Engineer: How does a nanobody grip a patch that mixes acidic side chains, tyrosine rings and exposed backbone, when any polar group it buries must give up water? The target is a Hint domain-containing protein from Thioclava.

Target sequence: MEKQAATIVYGLDTAGGAQGVRSAEMVSAVAGIAQGAQIRTLEGDLPIEYLGPGDRIVTRSGMRVLRAVSVQQADRDVLCVTAGSIGHGRPQGPLYVGARTRLRVSGWRAEALYGAAEAEIEAARLCDGTLVQAVSGRSIYLYMLHFDAPETVFAEGVEVAAATVDQPAERA

Starting nanobody: DVQLQESGGGLVQAGGSLRLSCAASGSVSSFDSMGWWRQAPGKEREFVARIMNGGHTVLADSVKGRFTISIDSAENTLALQMNRLKPEDTAVYYCFASRTEKYWGQGTQVTVSS

A model of the two together, with the target as the first chain:
């Protein structure tokens, strides 16, 4: 049995008031966007750690209000998507994500993997050991952004699936 | 319908300190987060600091180690303690508070002379 660090959830309030900490037992693979990643917002591109509930985030569906943020510390199952490695200058800078994080890809990668013009795939499926590679020996804070409906945010210009408020943080 | 009012700005010499306050018309504990942005002349607004309900804080890299953000529950105010001020900290500082909507104050001028 292996324990992971507690996931802290901001913005999901309950009557009678546990705040800011929710202990979760996690599956072995994690999802989320690492601290430092530039997220497109109506206030401009901001590091993900600057964001909180109420912020106005640019999504593939238009502007959406961020409902919650979950944060966990991960020491495995993190990948680096190197700058420019997935085409069209994307990501704009190195993008660190949990292995289960879903990215929207297009062009030859979507065609090759799924026979489609674009597809949403887990980052682990992109791992090739060079352009997309595992990170080890480091502890990294991973953030998940939560909305009322399924949304796709822009992290370093890469389209990344967010979570919903209906999805328990312990599954991340 | 939420009113935010900043205070505590002013003129200070480089290396000095100021403490900004932000008063809210409702309880500060009713927000998911509160924080500060600033805008220098001729520049875009930039994030300074955020404190979340429950006490977790985030500071911009440019102010880490020098600024501290806190909630004063007794006074029902958000505070920004600014130490070791530099001329590049000169800006109008705006308080914000957020829950389902984000609310802004009118701003307070901080001027740091060399």
């Amino acid at each position: 049995m292996e324990k992971q660090a507690a996931t802290i959830v901001y913005g999901l309030d309950t009557a009678g008031g546990a705040q800011g900490v929710r202990s979760a037992e996690m599956v072995s693979a994690v999802a989320g966007i690492a601290q430092g990643a530039q997220i497109r917002t109506l206030e401009g591109d901001l590091p993900i750690e600057y964001l909180g509930p109420g912020d106005r985030i640019v999504t593939r569906s238009g502007m959406r209000v961020l409902r919650a943020v979950s944060v966990q510390q991960a020491d495995r199952d993190v990948l680096c998507v190197t700058a420019g490695s997935i085409g069209h200058g994307r990501p704009q800078g190195p993008l660190y994500v949990g292995a289960r994080t879903r990215l929207r890809v297009s062009g030859w990668r979507a065609e090759a993997l799924y026979g489609a013009a674009e597809a949403e795939i887990e980052a682990a499926r992109l791992c090739d050991g060079t352009l997309v590679q595992a990170v080890s020996g480091r502890s990294i804070y991973l953030y998940m952004l939560h909305f009322d409906a399924p949304e796709t945010v822009f992290a370093e210009g890469v389209e990344v699936a967010a979570a919903t408020v209906d999805q328990p943080a312990e599954r991340a | 319908d939420v009113q935010l009012q900043e205070s505590g700005g002013g003129l200070v010499q480089a290396g000095g300190s100021l403490r900004l306050s932000c008063a809210a018309s409702g309880s500060v504990s009713s927000f998911d987060s509160m924080g500060w942005w600033r805008q220098a002349p001729g520049k875009e607004r930039e994030f300074v600091a955020r404190i979340m309900n429950g006490g977790h804080t985030v500071l911009a890299d440019s102010v880490k180690g020098r600024f501290t953000i806190s909630i004063d529950s007794a006074e029902n105010t958000l505070a920004l303690q600014m130490n070791r001020l530099k001329p590049e900290d000169t800006a109008v500082y705006y308080c914000f508070a957020s829950r389902t909507e984000k609310y802004w104050g009118q701003g307070t001028q901080v001027t740091v002379s060399s």

Analyst: The structures and binding outcomes here all come from computation rather than measurement. Numbering runs sequentially along each chain, not by an antibody scheme, and each round builds on the best design so far.

Engineer: The first round changes valine 58 to methionine and leucine 59 to isoleucine, in CDR2. Val58 rests against target Glu49 and Tyr50, while Leu59 grazes that tyrosine. What happens?

Analyst: Computed binding goes down, so neither edit is kept. The variant has no reliable pose, and the two effects cannot be separated.

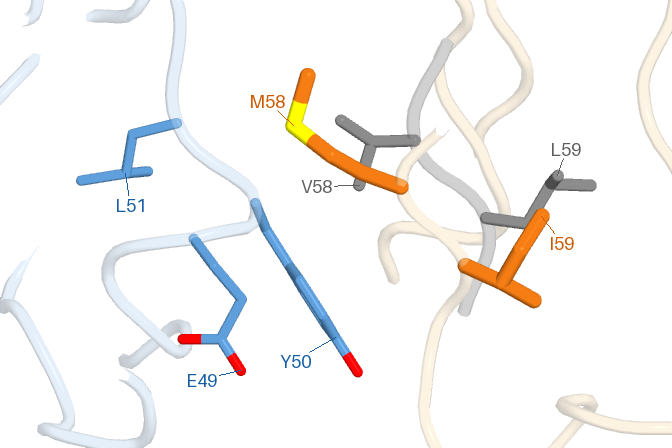
Valine 58 to methionine and leucine 59 to isoleucine, old side chains gray and new ones orange, with target Glu49, Tyr50 and Leu51 in blue. Here and below, any dashes link polar atoms that lie close in one sampled model; the text follows the consensus of the predictions, so the two can differ.

Engineer: What about valine 58 to glutamine alone, beside target Glu49 and Tyr50?

Analyst: It is predicted to bind more weakly. Its contacts are uncertain, but a longer, polar side chain may fit poorly where compact valine sits.

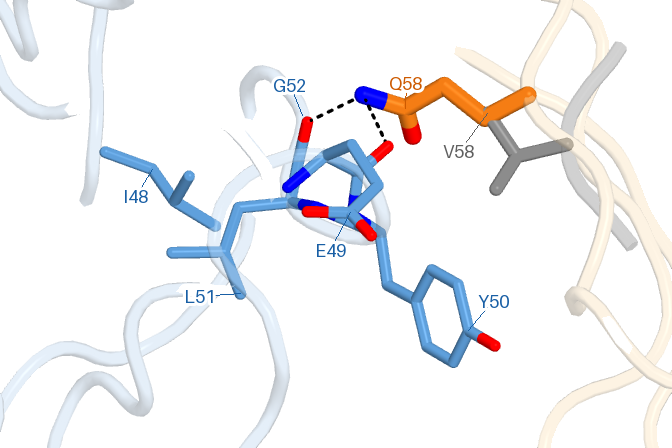
Valine 58 to glutamine, near target Glu49 and Tyr50.

Engineer: In CDR3, Ser98 hydrogen-bonds to the backbone of target Pro53. How does serine 98 to asparagine fare?

Analyst: It scores below the starting design, with no dependable placement. Asparagine can hydrogen-bond too, but its extra reach may spoil the geometry.

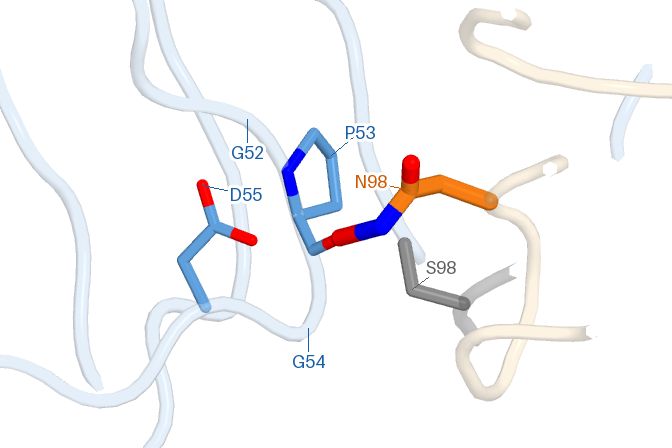
Serine 98 to asparagine, with target Pro53, Gly54 and Asp55.

Engineer: Next are leucine 59 to phenylalanine and, in CDR3, lysine 102 to threonine. Leu59 brushes target Tyr50, and Lys102 forms a salt bridge with target Asp55.

Analyst: The pair gives a predicted loss and an uncertain pose. Threonine has no charge to sustain the bridge, a plausible cause, though the phenylalanine could contribute.

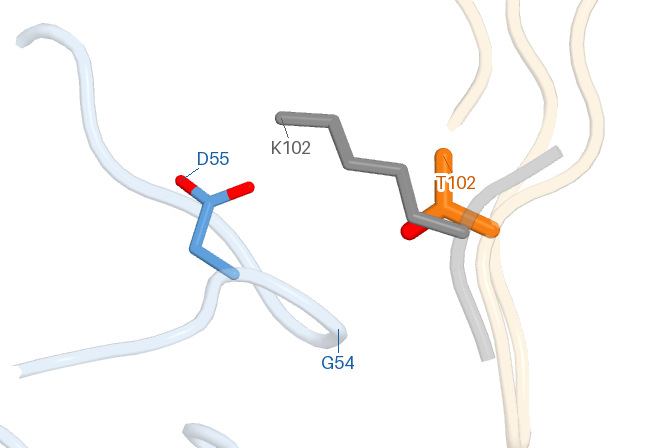
Lysine 102 to threonine, beside target Gly54 and Asp55.

Engineer: Now take aspartate 32 to serine, arginine 50 to isoleucine, histidine 56 to glutamine and lysine 102 to arginine. In CDR1, Asp32 lies against target Pro53. In CDR2, His56 meets target Tyr10, and Arg50 hydrogen-bonds to the backbone of target Tyr50. Both Arg50 and Lys102 pair with target Asp55.

Analyst: Predicted affinity is lower, and the new contacts cannot be assigned. Isoleucine can make neither of the arginine's polar interactions, which makes it a suspect, but no edit is isolated.

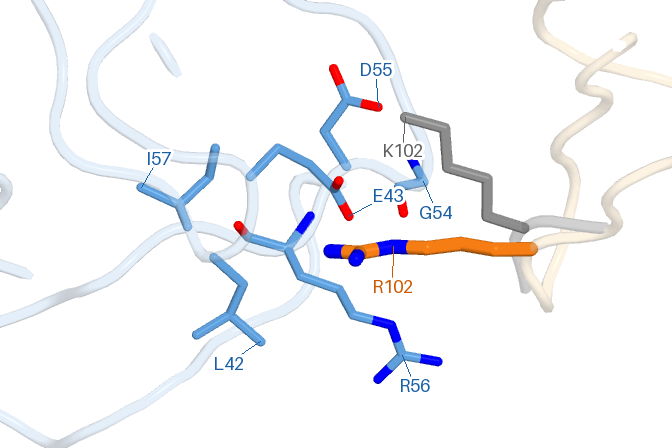
Lysine 102 to arginine, overlaid on the earlier design's pose near target Glu43 and Asp55.

Engineer: What of asparagine 53 to glutamine, glycine 54 to tyrosine, leucine 59 to tyrosine and serine 98 to histidine? In CDR2, Asn53 skims target Tyr10, Gly54 has no lasting contact, and Leu59 grazes target Tyr50. Ser98 bonds to target Pro53.

Analyst: This combination is predicted to bind more weakly. No trustworthy pose emerges. A ring at binder position 98 might crowd the target backbone, although every edit here adds bulk.

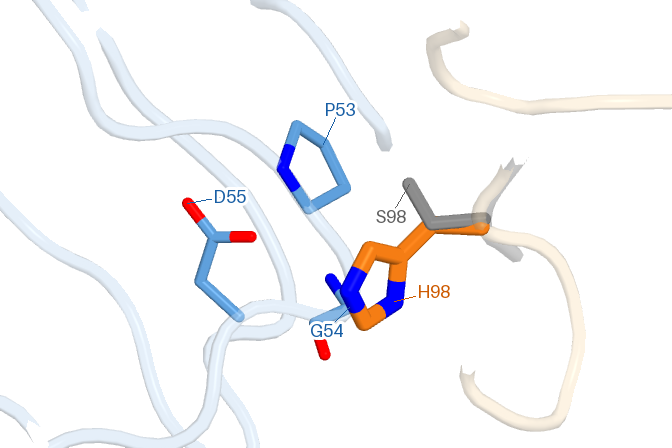
Serine 98 to histidine, overlaid on the earlier design's pose by target Pro53, Gly54 and Asp55.

Engineer: And lysine 102 to isoleucine by itself, at the salt bridge with target Asp55?

Analyst: Computed binding drops. The geometry is unresolved, but this single edit suggests that the positive charge is useful opposite the target's carboxylate.

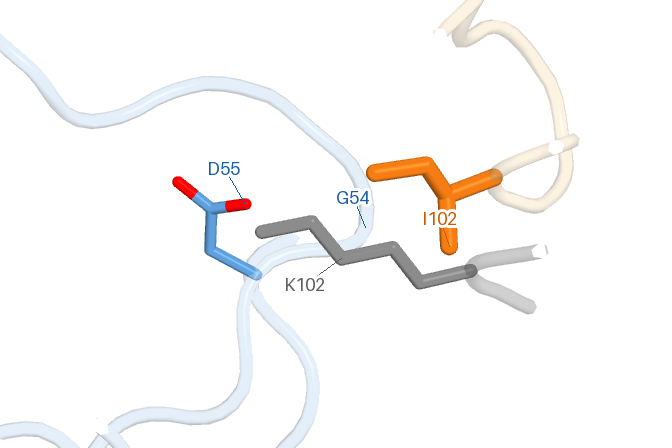
Lysine 102 to isoleucine, with target Gly54 and Asp55.

Engineer: How does valine 58 to phenylalanine do, where valine contacts target Glu49 and Tyr50?

Analyst: It scores below the starting design and cannot be placed with confidence. Phenylalanine is also hydrophobic, so size or shape is the likelier problem.

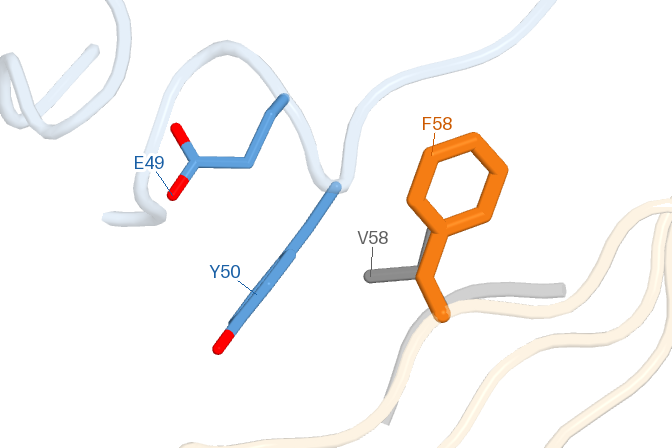
Valine 58 to phenylalanine, beside target Glu49 and Tyr50.

Engineer: Then come arginine 50 to threonine and arginine 99 to serine. Arg50 holds target Asp55 and the Tyr50 backbone, while Arg99, in CDR3, lightly touches target Pro53 and Gly54.

Analyst: That is a predicted loss, without a clear pose. Two positive charges disappear, and losing the Arg50 salt bridge may be part of the cost.

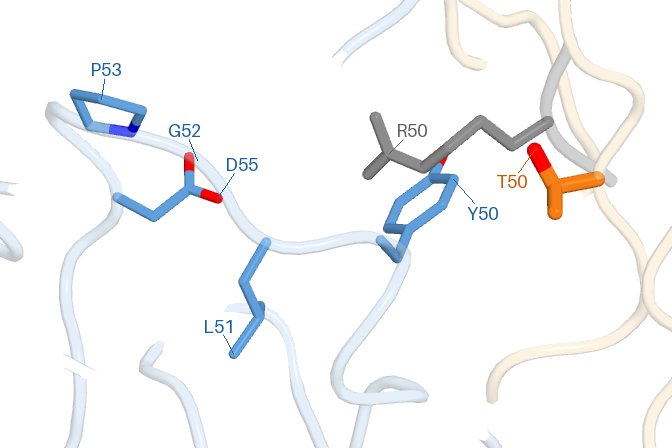
Arginine 50 to threonine, with target Tyr50, Gly52 and Asp55.

Engineer: Another round combines arginine 50 to tyrosine, glycine 54 to alanine, serine 98 to threonine and lysine 102 to glutamate. Binder Gly54 has no steady partner, Ser98 bonds to target Pro53, and Arg50 and Lys102 share target Asp55.

Analyst: Predicted affinity is lower, and the contacts are unclear. Removing both positive partners of target Asp55 and putting a negative charge nearby probably hurts, though the blame cannot be divided.

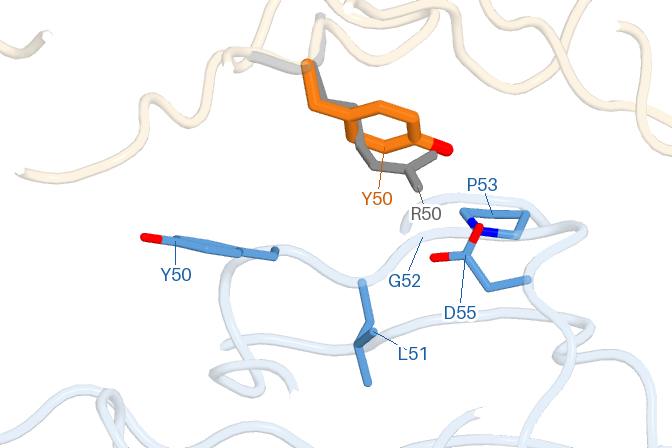
Arginine 50 to tyrosine, overlaid on the earlier design's pose near target Tyr50 and Asp55.

Engineer: What does valine 58 to leucine do at the contact with target Glu49 and Tyr50?

Analyst: Computed binding goes down, with no settled pose. Leucine, glutamine, phenylalanine and methionine all extend farther than valine and lack its beta branch, so this spot seems to prefer a compact shape.

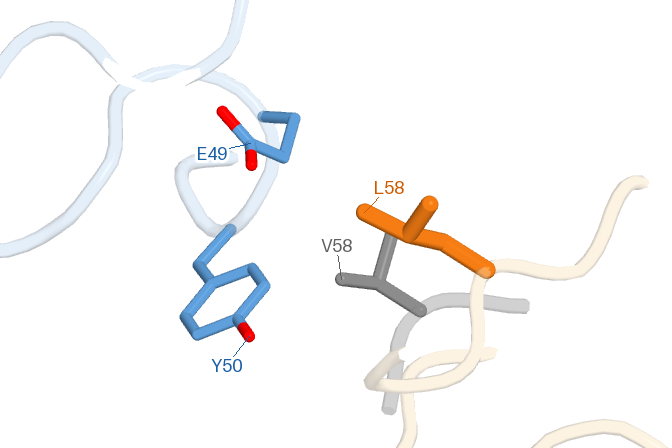
Valine 58 to leucine, near target Glu49 and Tyr50.

Engineer: And serine 98 to isoleucine, at the hydrogen bond to target Pro53?

Analyst: It scores below the starting design, which remains the best design so far. Its placement is doubtful, but isoleucine adds bulk and removes the hydroxyl, and either could matter.

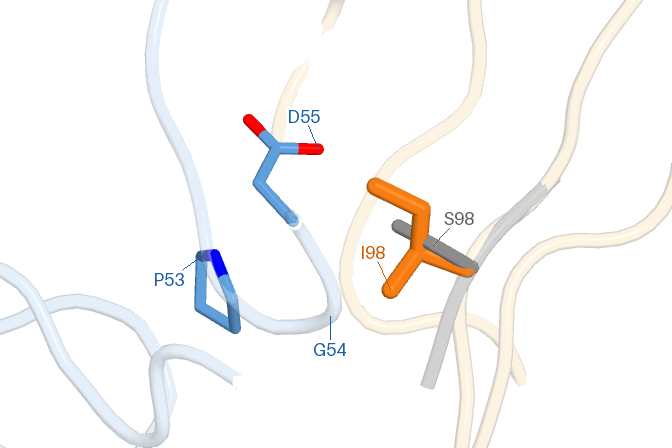
Serine 98 to isoleucine, with target Pro53, Gly54 and Asp55.

Engineer: Next are asparagine 53 to threonine and histidine 56 to tyrosine. Asn53 only skims target Tyr10, whereas His56 lies against it.

Analyst: This is predicted to bind more tightly, and both edits carry forward. Thr53 meets target Gln19, Tyr56 keeps the contact with target Tyr10, and binder Arg50 now also rests on target Gly52. Broader packing may explain the gain, but neither edit can take sole credit.

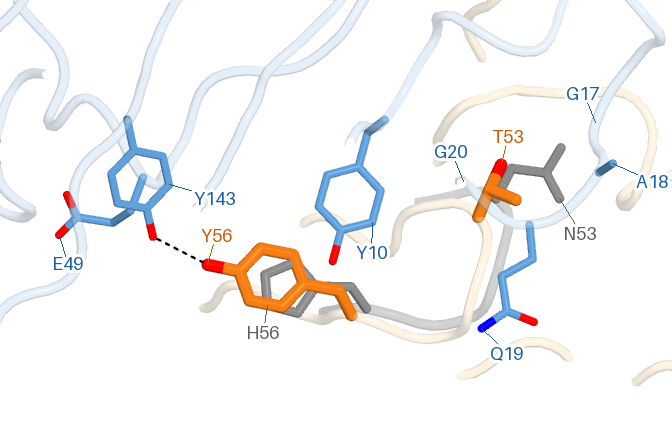
Asparagine 53 to threonine and histidine 56 to tyrosine, with target Tyr10 and Gln19.

Engineer: What about serine 30 to histidine with serine 98 to valine? Ser30, in CDR1, has no persistent contact, and Ser98 bonds to the backbone of target Pro53.

Analyst: The predicted loss is large, and no reliable pose remains, so both are dropped. Valine cannot make serine's side-chain hydrogen bond, and like every replacement tried there it is bigger. The histidine may also contribute.

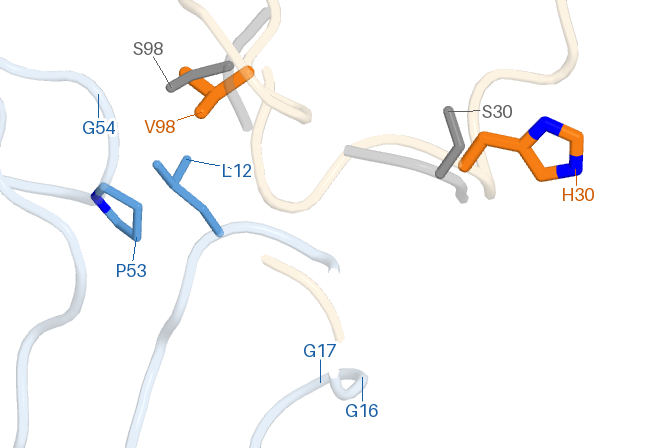
Serine 98 to valine and serine 30 to histidine, with target Leu12, Pro53 and Gly54.

Engineer: In CDR2, Met52 leans on target Tyr10. How does methionine 52 to phenylalanine fare?

Analyst: Computed binding goes up sharply, making this the best design so far. Phe52 contacts both Tyr10 and Gly52 of the target, and binder Arg99 gains a backbone-to-backbone hydrogen bond with target Gly54. Glycine leaves its backbone exposed, and a flat, rigid ring probably covers that surface better than flexible methionine does.

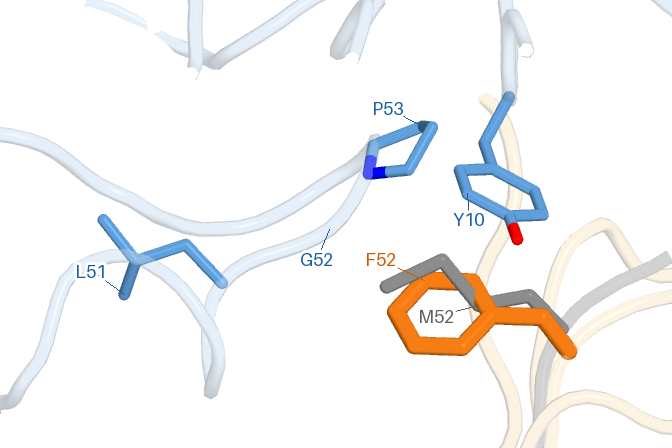
Methionine 52 to phenylalanine, with target Tyr10, Gly52 and Pro53.

Engineer: Now take serine 30 to tyrosine, glycine 54 to aspartate, tyrosine 56 to histidine and threonine 100 to aspartate. Binder Ser30 and Gly54 lack steady contacts, Tyr56 rests on target Tyr10, and Thr100, in CDR3, brushes target Gly54 and Val65.

Analyst: Predicted affinity is higher, and all four are kept. Asp54 presses against target Tyr10 and hydrogen-bonds to it, while Asp100 makes a backbone hydrogen bond with target Arg67. Tyr30 just reaches target Ala172, and the restored His56 only grazes target Tyr10. The new hydrogen bonds are a plausible reason, though no edit is tested alone.

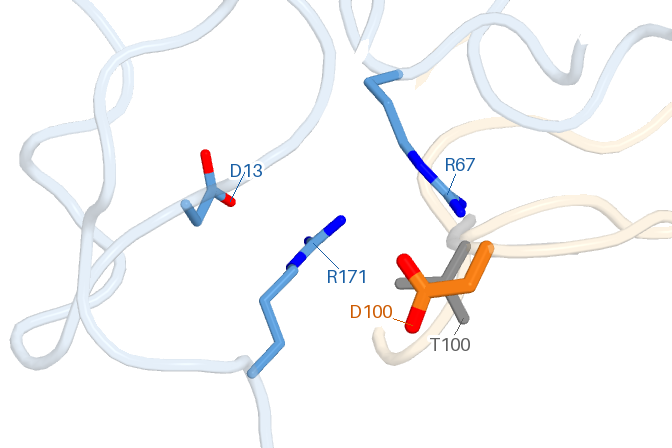
Threonine 100 to aspartate, with target Asp13, Arg67 and Arg171.

Engineer: What follows from aspartate 32 to serine with phenylalanine 52 to methionine? Asp32 sits against target Pro53, and Phe52 spans target Tyr10 and Gly52.

Analyst: It scores far below the best design so far, and neither edit stays. Ser32 still meets target Pro53, but Met52 retains only target Tyr10. Elsewhere, binder Ala60 contacts target Tyr50, Asp61 makes a backbone hydrogen bond with that tyrosine, and Arg99 meets target Leu12, yet these do not compensate. Given the earlier single edit at binder position 52, losing the ring is the likely cause, though the serine may share the blame.

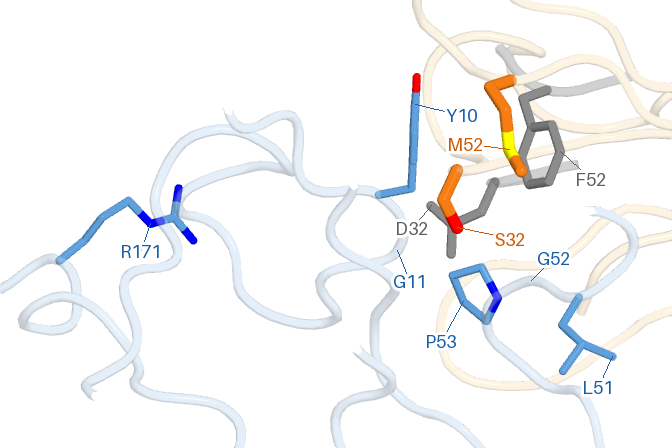
Phenylalanine 52 to methionine and aspartate 32 to serine, with target Tyr10, Gly52 and Pro53.

Engineer: Which design comes out best overall?

Analyst: The one carrying serine 30 to tyrosine, methionine 52 to phenylalanine, asparagine 53 to threonine, glycine 54 to aspartate and threonine 100 to aspartate. It is predicted to bind far more tightly than the start, with a confidently modelled interface.

Final nanobody: DVQLQESGGGLVQAGGSLRLSCAASGSVSYFDSMGWWRQAPGKEREFVARIFTDGHTVLADSVKGRFTISIDSAENTLALQMNRLKPEDTAVYYCFASRDEKYWGQGTQVTVSS

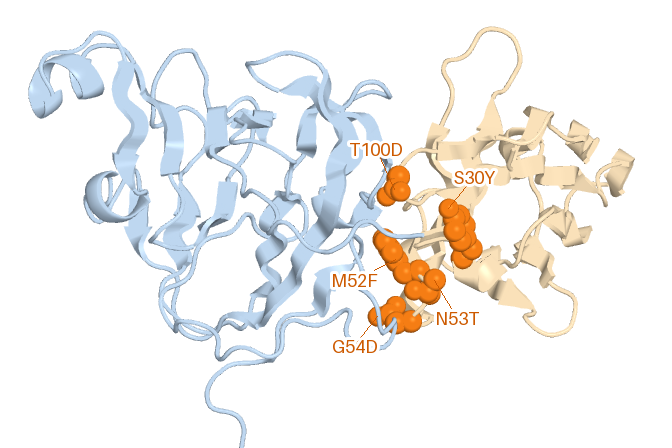
The final complex, with the target pale blue, the binder pale orange and side chains that differ from the start as orange spheres.

Engineer: So what does this target want from a binder?

Analyst: The predictions favor an aromatic ring at binder position 52, where phenylalanine covers target Tyr10 and Gly52, and positive charges at Arg50 and Lys102 facing target Asp55. They also favor compact residues at two sites: Val58 against target Glu49 and Tyr50, and Ser98 bonded to the backbone of target Pro53.

Hydrogen bonds from binder Asp54, Arg99 and Asp100 to target Tyr10, Gly54 and Arg67, respectively, extend the interface, though their separate worth is unknown. In the unedited framework, Trp37 lies on target Glu43 and Leu46, Arg45 pairs with that glutamate, and Phe47 meets target Tyr50.

The predictions argue against enlarging binder positions 58 or 98, removing the positive charges beside target Asp55, or trading the Phe52 ring back for methionine.